The starting design is a 75-residue minibinder that sits against helices of a predicted KH-domain RNA-binding protein from Candidatus Atelocyanobacterium thalassa.

Target sequence: MFNISDVVNFHNYKIPNYSKLVEFLVEPLLESPKSLSVDCEKIKSSQKVWVRLAINEVDKGRVYGKGGRNIQAIRTILITAASTVGQSLYLDIYNKLNKNTYS

Starting binder sequence: MIDYKKLIKQGEGLERIIQGRVIERYLKKPPKSKEELLEALREMRKEVLKEIGDKKPKKREEANRLFDAGIDAVN

The two are predicted to dock like this:
Amino acid sequence: MFNISDVVNFHNYKIPNYSKLVEFLVEPLLESPKSLSVDCEKIKSSQKVWVRLAINEVDKGRVYGKGGRNIQAIRTILITAASTVGQSLYLDIYNKLNKNTYS
Amino acid sequence: MIDYKKLIKQGEGLERIIQGRVIERYLKKPPKSKEELLEALREMRKEVLKEIGDKKPKKREEANRLFDAGIDAVN
């Protein structure tokens, strides 16, 4: 028998606002902050979260950073925040091809 | 690091300065928990406010607003 209490958070942690966290980390790098589109999808009972960024092609270099250092840090920050509430977070980055209804 | 007096004069560079500082800090010591994320943000806020000084209230307000947004997003 393993100790169930070792797995359960003793505090009622709120789920992070992943969209706002992405805005905090990414918008400063963009030529136009309004061009950022963020979509967060919870796929199962809150175990998996997909965070999808859509940015203009001209901004990709700055978002990734030299050697990918920016995107690496951004991914780590998001995954760490998710892990504290038991979620597995995945980050994908897309080009803005169409300006659909995503805001 | 860019000359802070020059960036204060520009005002709008503060977001990029803070973002760059956040990324550099987390790359040097990757956070392992929500508390480490928050602790680092609060440390950086204190450092940035000290660099701005007490004679620039609009800049201090902007820095606080930016860090509060990041801290709130994590909480």

Every structure and binding effect described here is a computational prediction, not a measurement.

The binder's second helix lies across the target's F24, L25, P28 and L29 and reaches its A73 and I77. The third helix meets the target's F24 and the stretch from I77 to T84, while the fourth ends against the target's N17, K20 and L21.

Each candidate makes mutations in the template, the best binder so far, which at first is the starting design.

Problem: How do L to K at position 37 and V to P at position 74 look for binding?

Solution: Very poor; predicted binding deteriorates sharply. In the template, L37 rests on the target's I77, T80 and A81, and V74 on the target's L21. The candidate cannot be placed reliably. A buried charge or a proline disturbing the fourth helix could each be responsible.

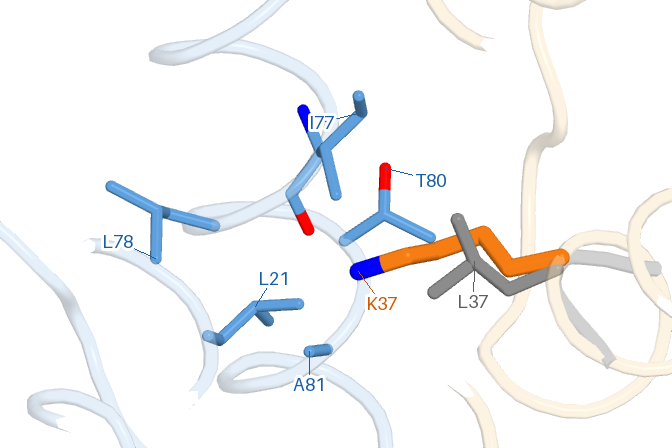
L to K at position 37, overlaid on the template's pose, with the old side chain gray, the new one orange, and target residues including I77, T80 and A81 blue. Here and below, any dashes link polar atoms that lie close in one sampled model; the discussion ignores those that don't recur across predictions.

Problem: A candidate with K to A at position 34 and E to D at position 35 is available to order. Should it bind better or worse than the template?

Solution: Better; predicted binding improves, and this becomes the template. The binder's A34 keeps lysine's contact with the target's T84 and adds a hydrogen bond to it from the backbone. Position 35 has no lasting contact either way. A small side chain may let the third helix settle more closely, though neither mutation is tested alone.

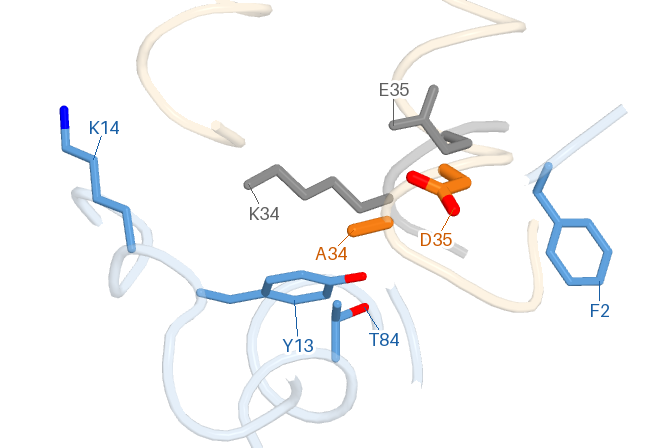
K to A at position 34 and E to D at position 35, with the target's F2, Y13, K14 and T84.

Problem: Does L to M at position 27 undermine what the template does well?

Solution: Yes, modelled binding weakens. Both side chains touch the target's A73, but elsewhere the binder's I18 loses the target's F24, and its L37 loses the target's I77. The longer, unbranched methionine may shift how the helices sit.

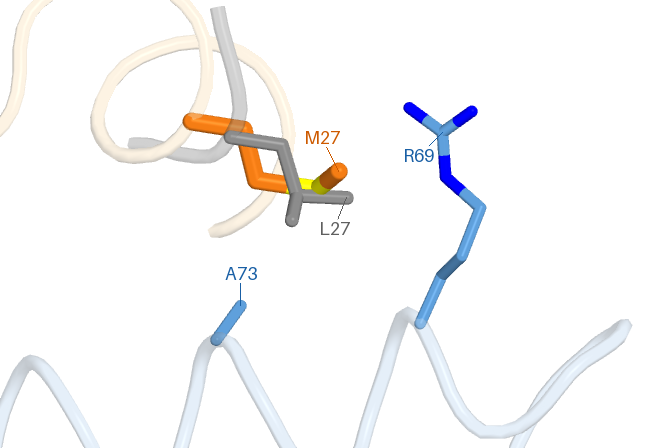
L to M at position 27, with the target's R69 and A73.

Problem: With K to L at position 32 and L to S at position 66, would binding suffer?

Solution: Yes, it is predicted to suffer badly, and no dependable bound arrangement emerges. The template's K32 only grazes the target's T80, and its L66 the target's F24, so direct contacts explain little. Serine may remove hydrophobic support within the binder's fold.

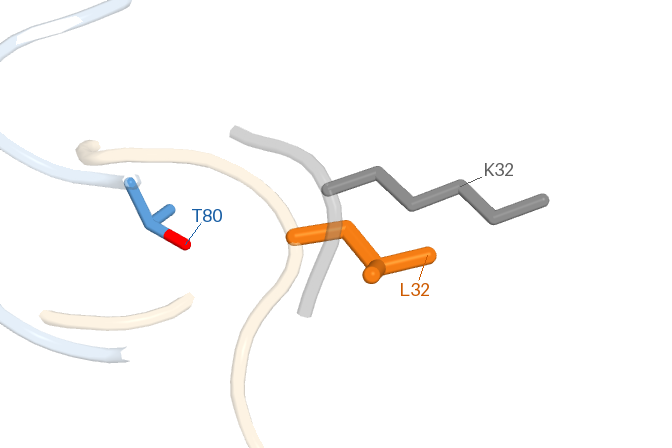
K to L at position 32, with the target's T80.

Problem: Classify binding after E to D at position 15 and V to A at position 22 as increased, decreased or unchanged.

Solution: Greatly decreased, by prediction. The template's E15 leans on the target's P28, and its V22 on the target's F24. Both mutations shorten a side chain, which may leave this patch poorly covered, but the candidate's placement is too uncertain to tell.

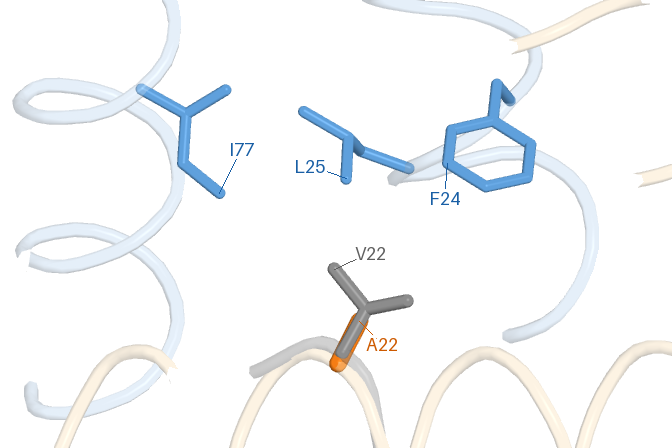
V to A at position 22, overlaid on the template's pose, with the target's F24, L25 and I77.

Problem: What is the outlook for P to N at position 31 with L to K at position 41?

Solution: Very poor; computed binding falls steeply, with no convincing fit. The template's P31 only brushes the target's T80, whereas its L41 sits against the target's F24. Lysine probably suits that aromatic surface badly, and losing proline may also loosen the binder's loop.

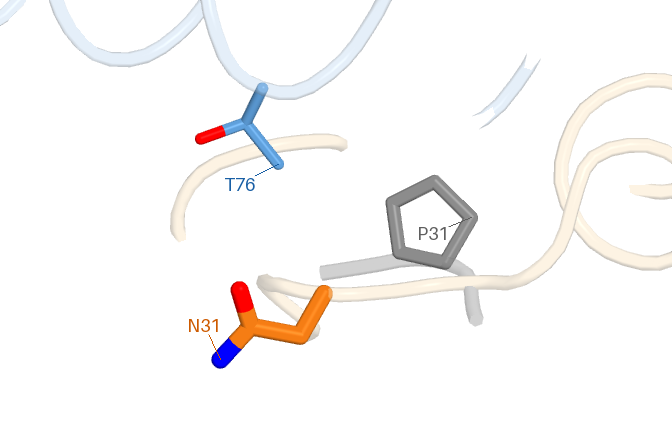
P to N at position 31, overlaid on the template's pose, with the target's T76.

Problem: Would a candidate ordered with S to H at position 33 bind better or worse than the template?

Solution: Far worse, in the prediction. The binder's S33 has only glancing contact with the target's T80 and T84, yet this mutation alone leaves no trustworthy complex. Serine often caps the start of a helix, so histidine may disrupt the entry to the third helix or simply be too bulky.

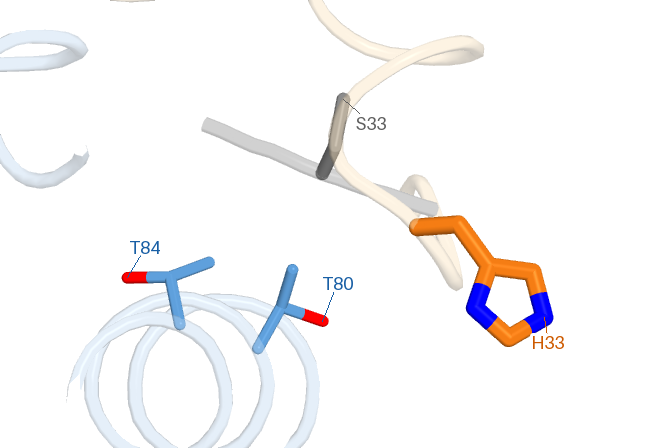
S to H at position 33, with the target's T80 and T84.

Problem: Do L to K at position 27 and L to S at position 41 undermine the template?

Solution: Yes, predicted binding is severely undermined. In the template these leucines cover the target's A73 and F24 respectively, and the candidate finds no clear seat. Lysine may be repelled by the target's nearby R69, while serine offers F24 little surface. Both polar replacements of the binder's L41 accompany large losses, each alongside another mutation.

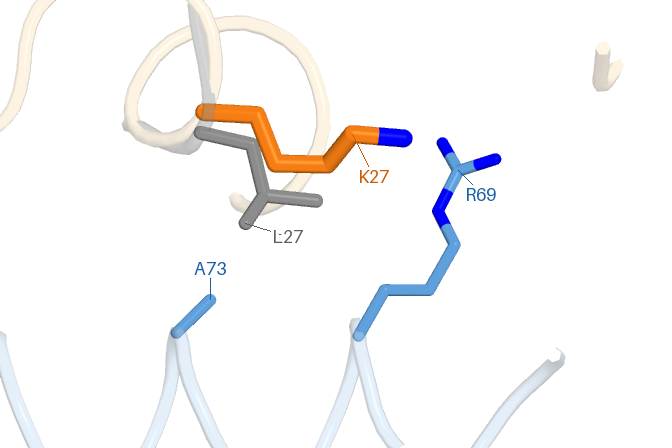
L to K at position 27, overlaid on the template's pose, with the target's R69 and A73.

Problem: If E to K at position 15 and V to T at position 74 were made, would binding suffer?

Solution: Yes, modelled binding suffers greatly. The binder's K15 still touches the target's P28 and gains a salt bridge to its E27. However, V74's packing against the target's L21 gives way to faint contact between threonine and the target's P16 and L21. The new charge pair may not make up for a weakened hydrophobic contact.

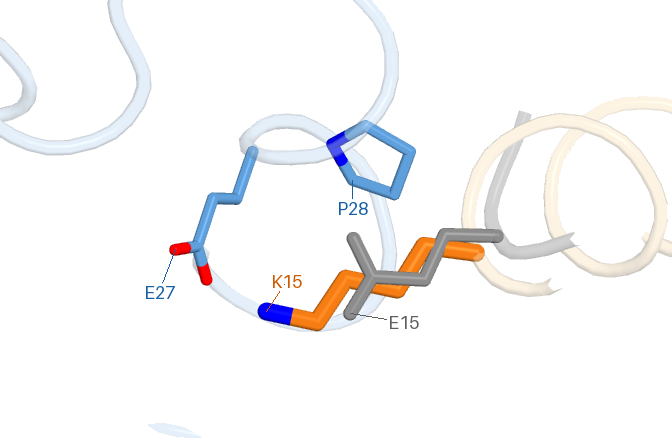
E to K at position 15, with the target's E27 and P28.

Problem: Is binding increased, decreased or unchanged by E to M at position 15 and V to S at position 74?

Solution: Predicted binding is sharply decreased. The template's residues meet the target's P28 and L21 respectively, but the candidate's contacts cannot be read reliably. Another polar residue at position 74 hints that the target's L21 needs a hydrophobic partner, although position 15 changes in both candidates too.

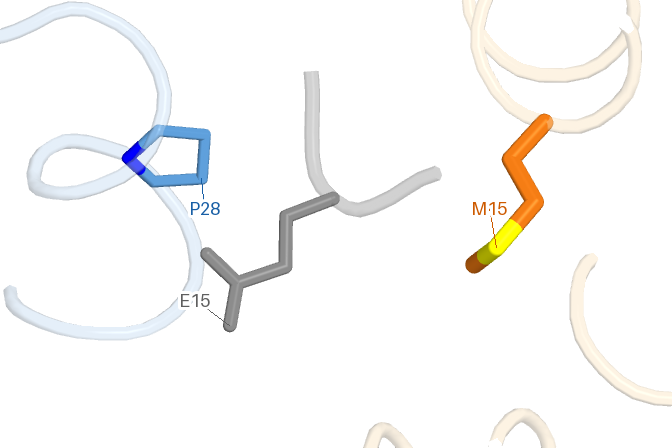
E to M at position 15, overlaid on the template's pose, with the target's P28.

Problem: How do I to P at position 2 and N to E at position 75 look for binding?

Solution: Promising; predicted binding improves, and both mutations enter the template. The contacts do not explain why. Position 2 still makes no lasting contact, position 75 still just grazes the target's K14, and the binder's I18 slips off the target's F24. Glutamate may be attracted to that lysine, but its share is unknown.

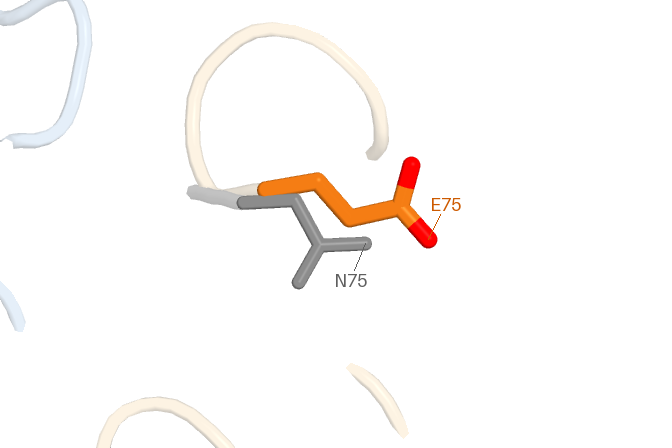
N to E at position 75, with no target residue near enough to draw.

Problem: Suppose a candidate with Y to S at position 26 is up for ordering. Should it bind better or worse?

Solution: Better; computed binding improves, making this the template. Serine touches the target's I77 as tyrosine does. The binder's I18 regains the target's F24, while I23 loses the target's N70 and L37 loses the target's T80 and A81. Removing the bulky ring may let the helices sit more comfortably, even at the cost of some contacts.

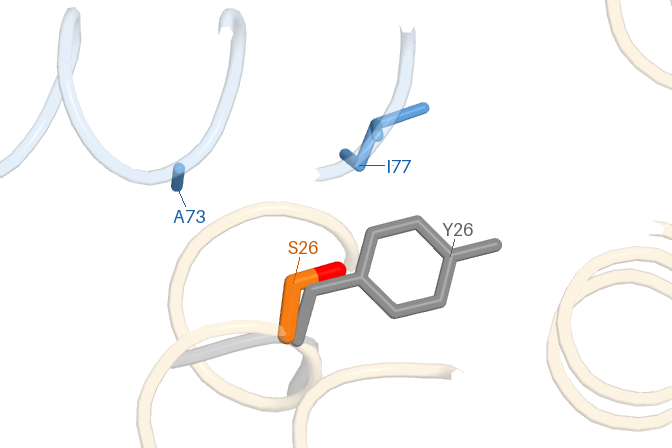
Y to S at position 26, with the target's A73 and I77.

Problem: Do L to V at position 14 and R to L at position 16 undermine the template's strengths?

Solution: Yes, predicted binding drops heavily, leaving no credible placement. The template's L14 has no regular target contact, but its R16 lies against the target's P28 and hydrogen-bonds to that residue's backbone. Leucine removes a positive charge near the target's R62, but its side chain cannot form that bond. Valine may also weaken the binder's helix.

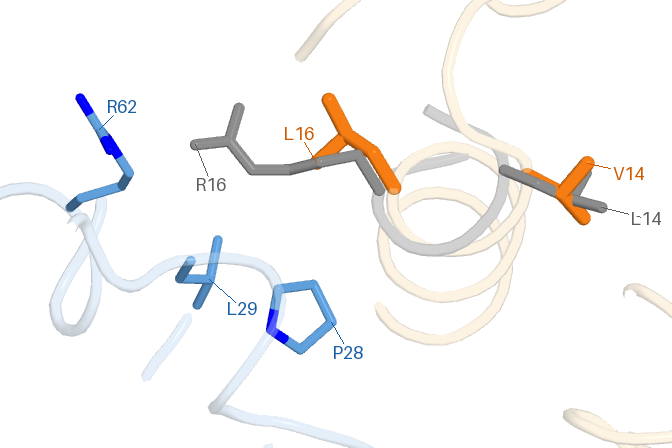
R to L at position 16 and L to V at position 14, with the target's P28, L29 and R62.

Problem: Would binding suffer from I to L at position 18 and A to K at position 34?

Solution: Yes, it is expected to suffer. The binder's L18 loses isoleucine's contact with the target's F24. The restored K34 keeps both the packing and the hydrogen bond with the target's T84, so that bond does not require alanine, and it adds one to the backbone of the target's K14. The lost packing may outweigh this gain.

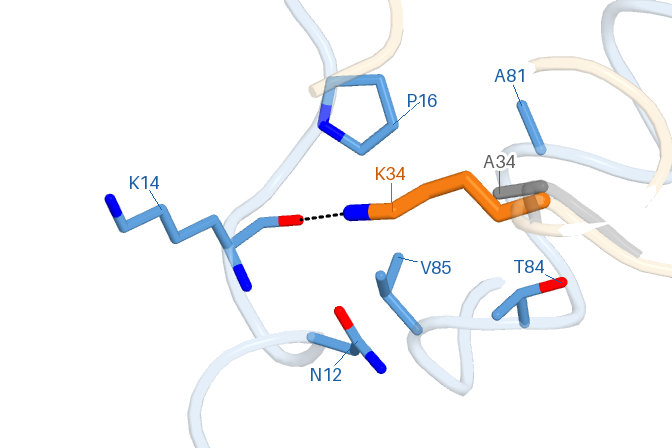
A to K at position 34, with target residues including K14 and T84.

Problem: Classify the effect on binding of I to F at position 18 and V to H at position 74.

Solution: Strongly decreased, as modelled. The template's I18 and V74 fit against the target's F24 and L21 respectively, while the candidate has no well-defined position. Either ring could crowd its site, and histidine also brings polarity to a hydrophobic contact.

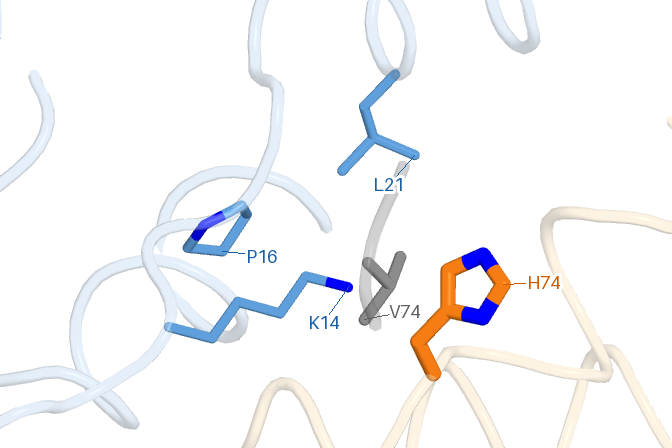
V to H at position 74, overlaid on the template's pose, with the target's K14, P16 and L21.

Problem: How does V to M at position 22 look for binding?

Solution: Poor; predicted binding deteriorates. Valine sits against the target's F24, whereas methionine only skims F24 and I77. The binder's I23 recovers the target's N70, but this does not compensate. The site seems to prefer valine's compact, branched shape.

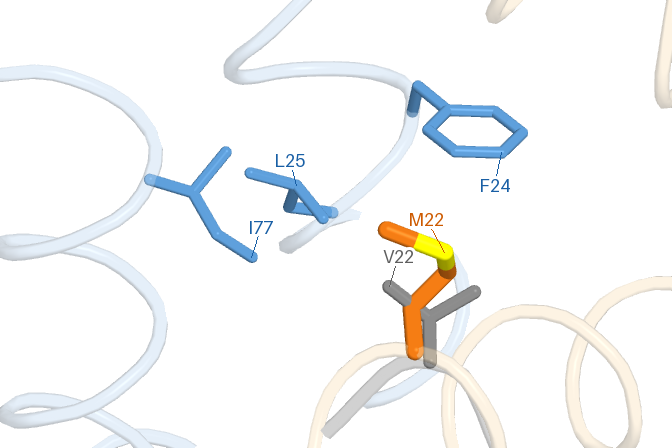
V to M at position 22, with the target's F24, L25 and I77.

Problem: Would ordering E to R at position 15 with E to Y at position 75 give better or worse binding?

Solution: Worse; computed binding drops. Position 15 still rests on the target's P28 and position 75 still brushes its K14, so contacts offer no explanation. Losing both negative charges may reduce attraction to the target's basic residues.

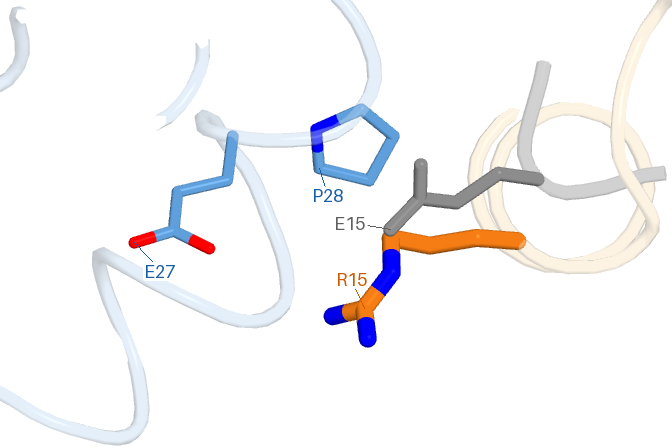
E to R at position 15, with the target's E27 and P28.

Problem: Does L to I at position 27 undermine the template?

Solution: No, predicted binding roughly keeps pace, and the template is retained. Both side chains lie against the target's R69 and A73. Set beside the methionine result, this suggests that a branched hydrophobic residue of leucine's size suits the site.

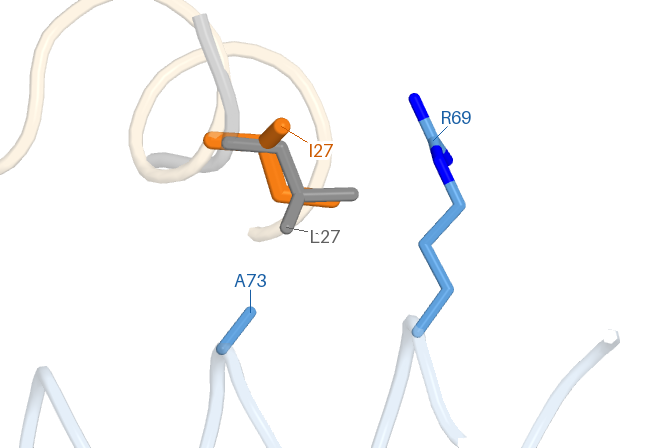
L to I at position 27, with the target's R69 and A73.

The best design overall carries I to P at position 2, Y to S at position 26, K to A at position 34, E to D at position 35 and N to E at position 75. It is predicted to bind far better than the starting design, with a confidently modelled interface.

Final binder sequence: MPDYKKLIKQGEGLERIIQGRVIERSLKKPPKSADELLEALREMRKEVLKEIGDKKPKKREEANRLFDAGIDAVE

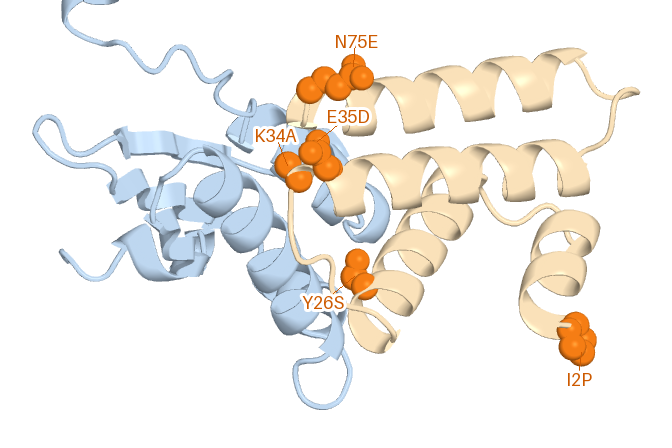
The whole final complex, with the target pale blue, the binder pale orange, and side chains that differ from the start as orange spheres.

The predictions favor a binder that covers this target's hydrophobic surface with closely fitting aliphatic side chains. The binder's I18, V22 and L41 gather on the target's F24, with V74 on the target's L21, L37 on its I77, and I23 plus leucine or isoleucine at position 27 on its A73. Hydrogen bonds surround this core. The binder's R16 and Q19 reach the target's backbone at P28 and L25, and the binder's backbone at P31, A34 and A73 engages the target's T80, T84 and N17.

The predictions also favor small serines at binder positions 26 and 33 and, less certainly, alanine at 34 and glutamate at 15 and 75. They argue against methionine at 22 or 27 and histidine at 33. On the weaker evidence of paired mutations, they also discourage losing R16, replacing V74, or putting polar side chains at 37, 41 or 66.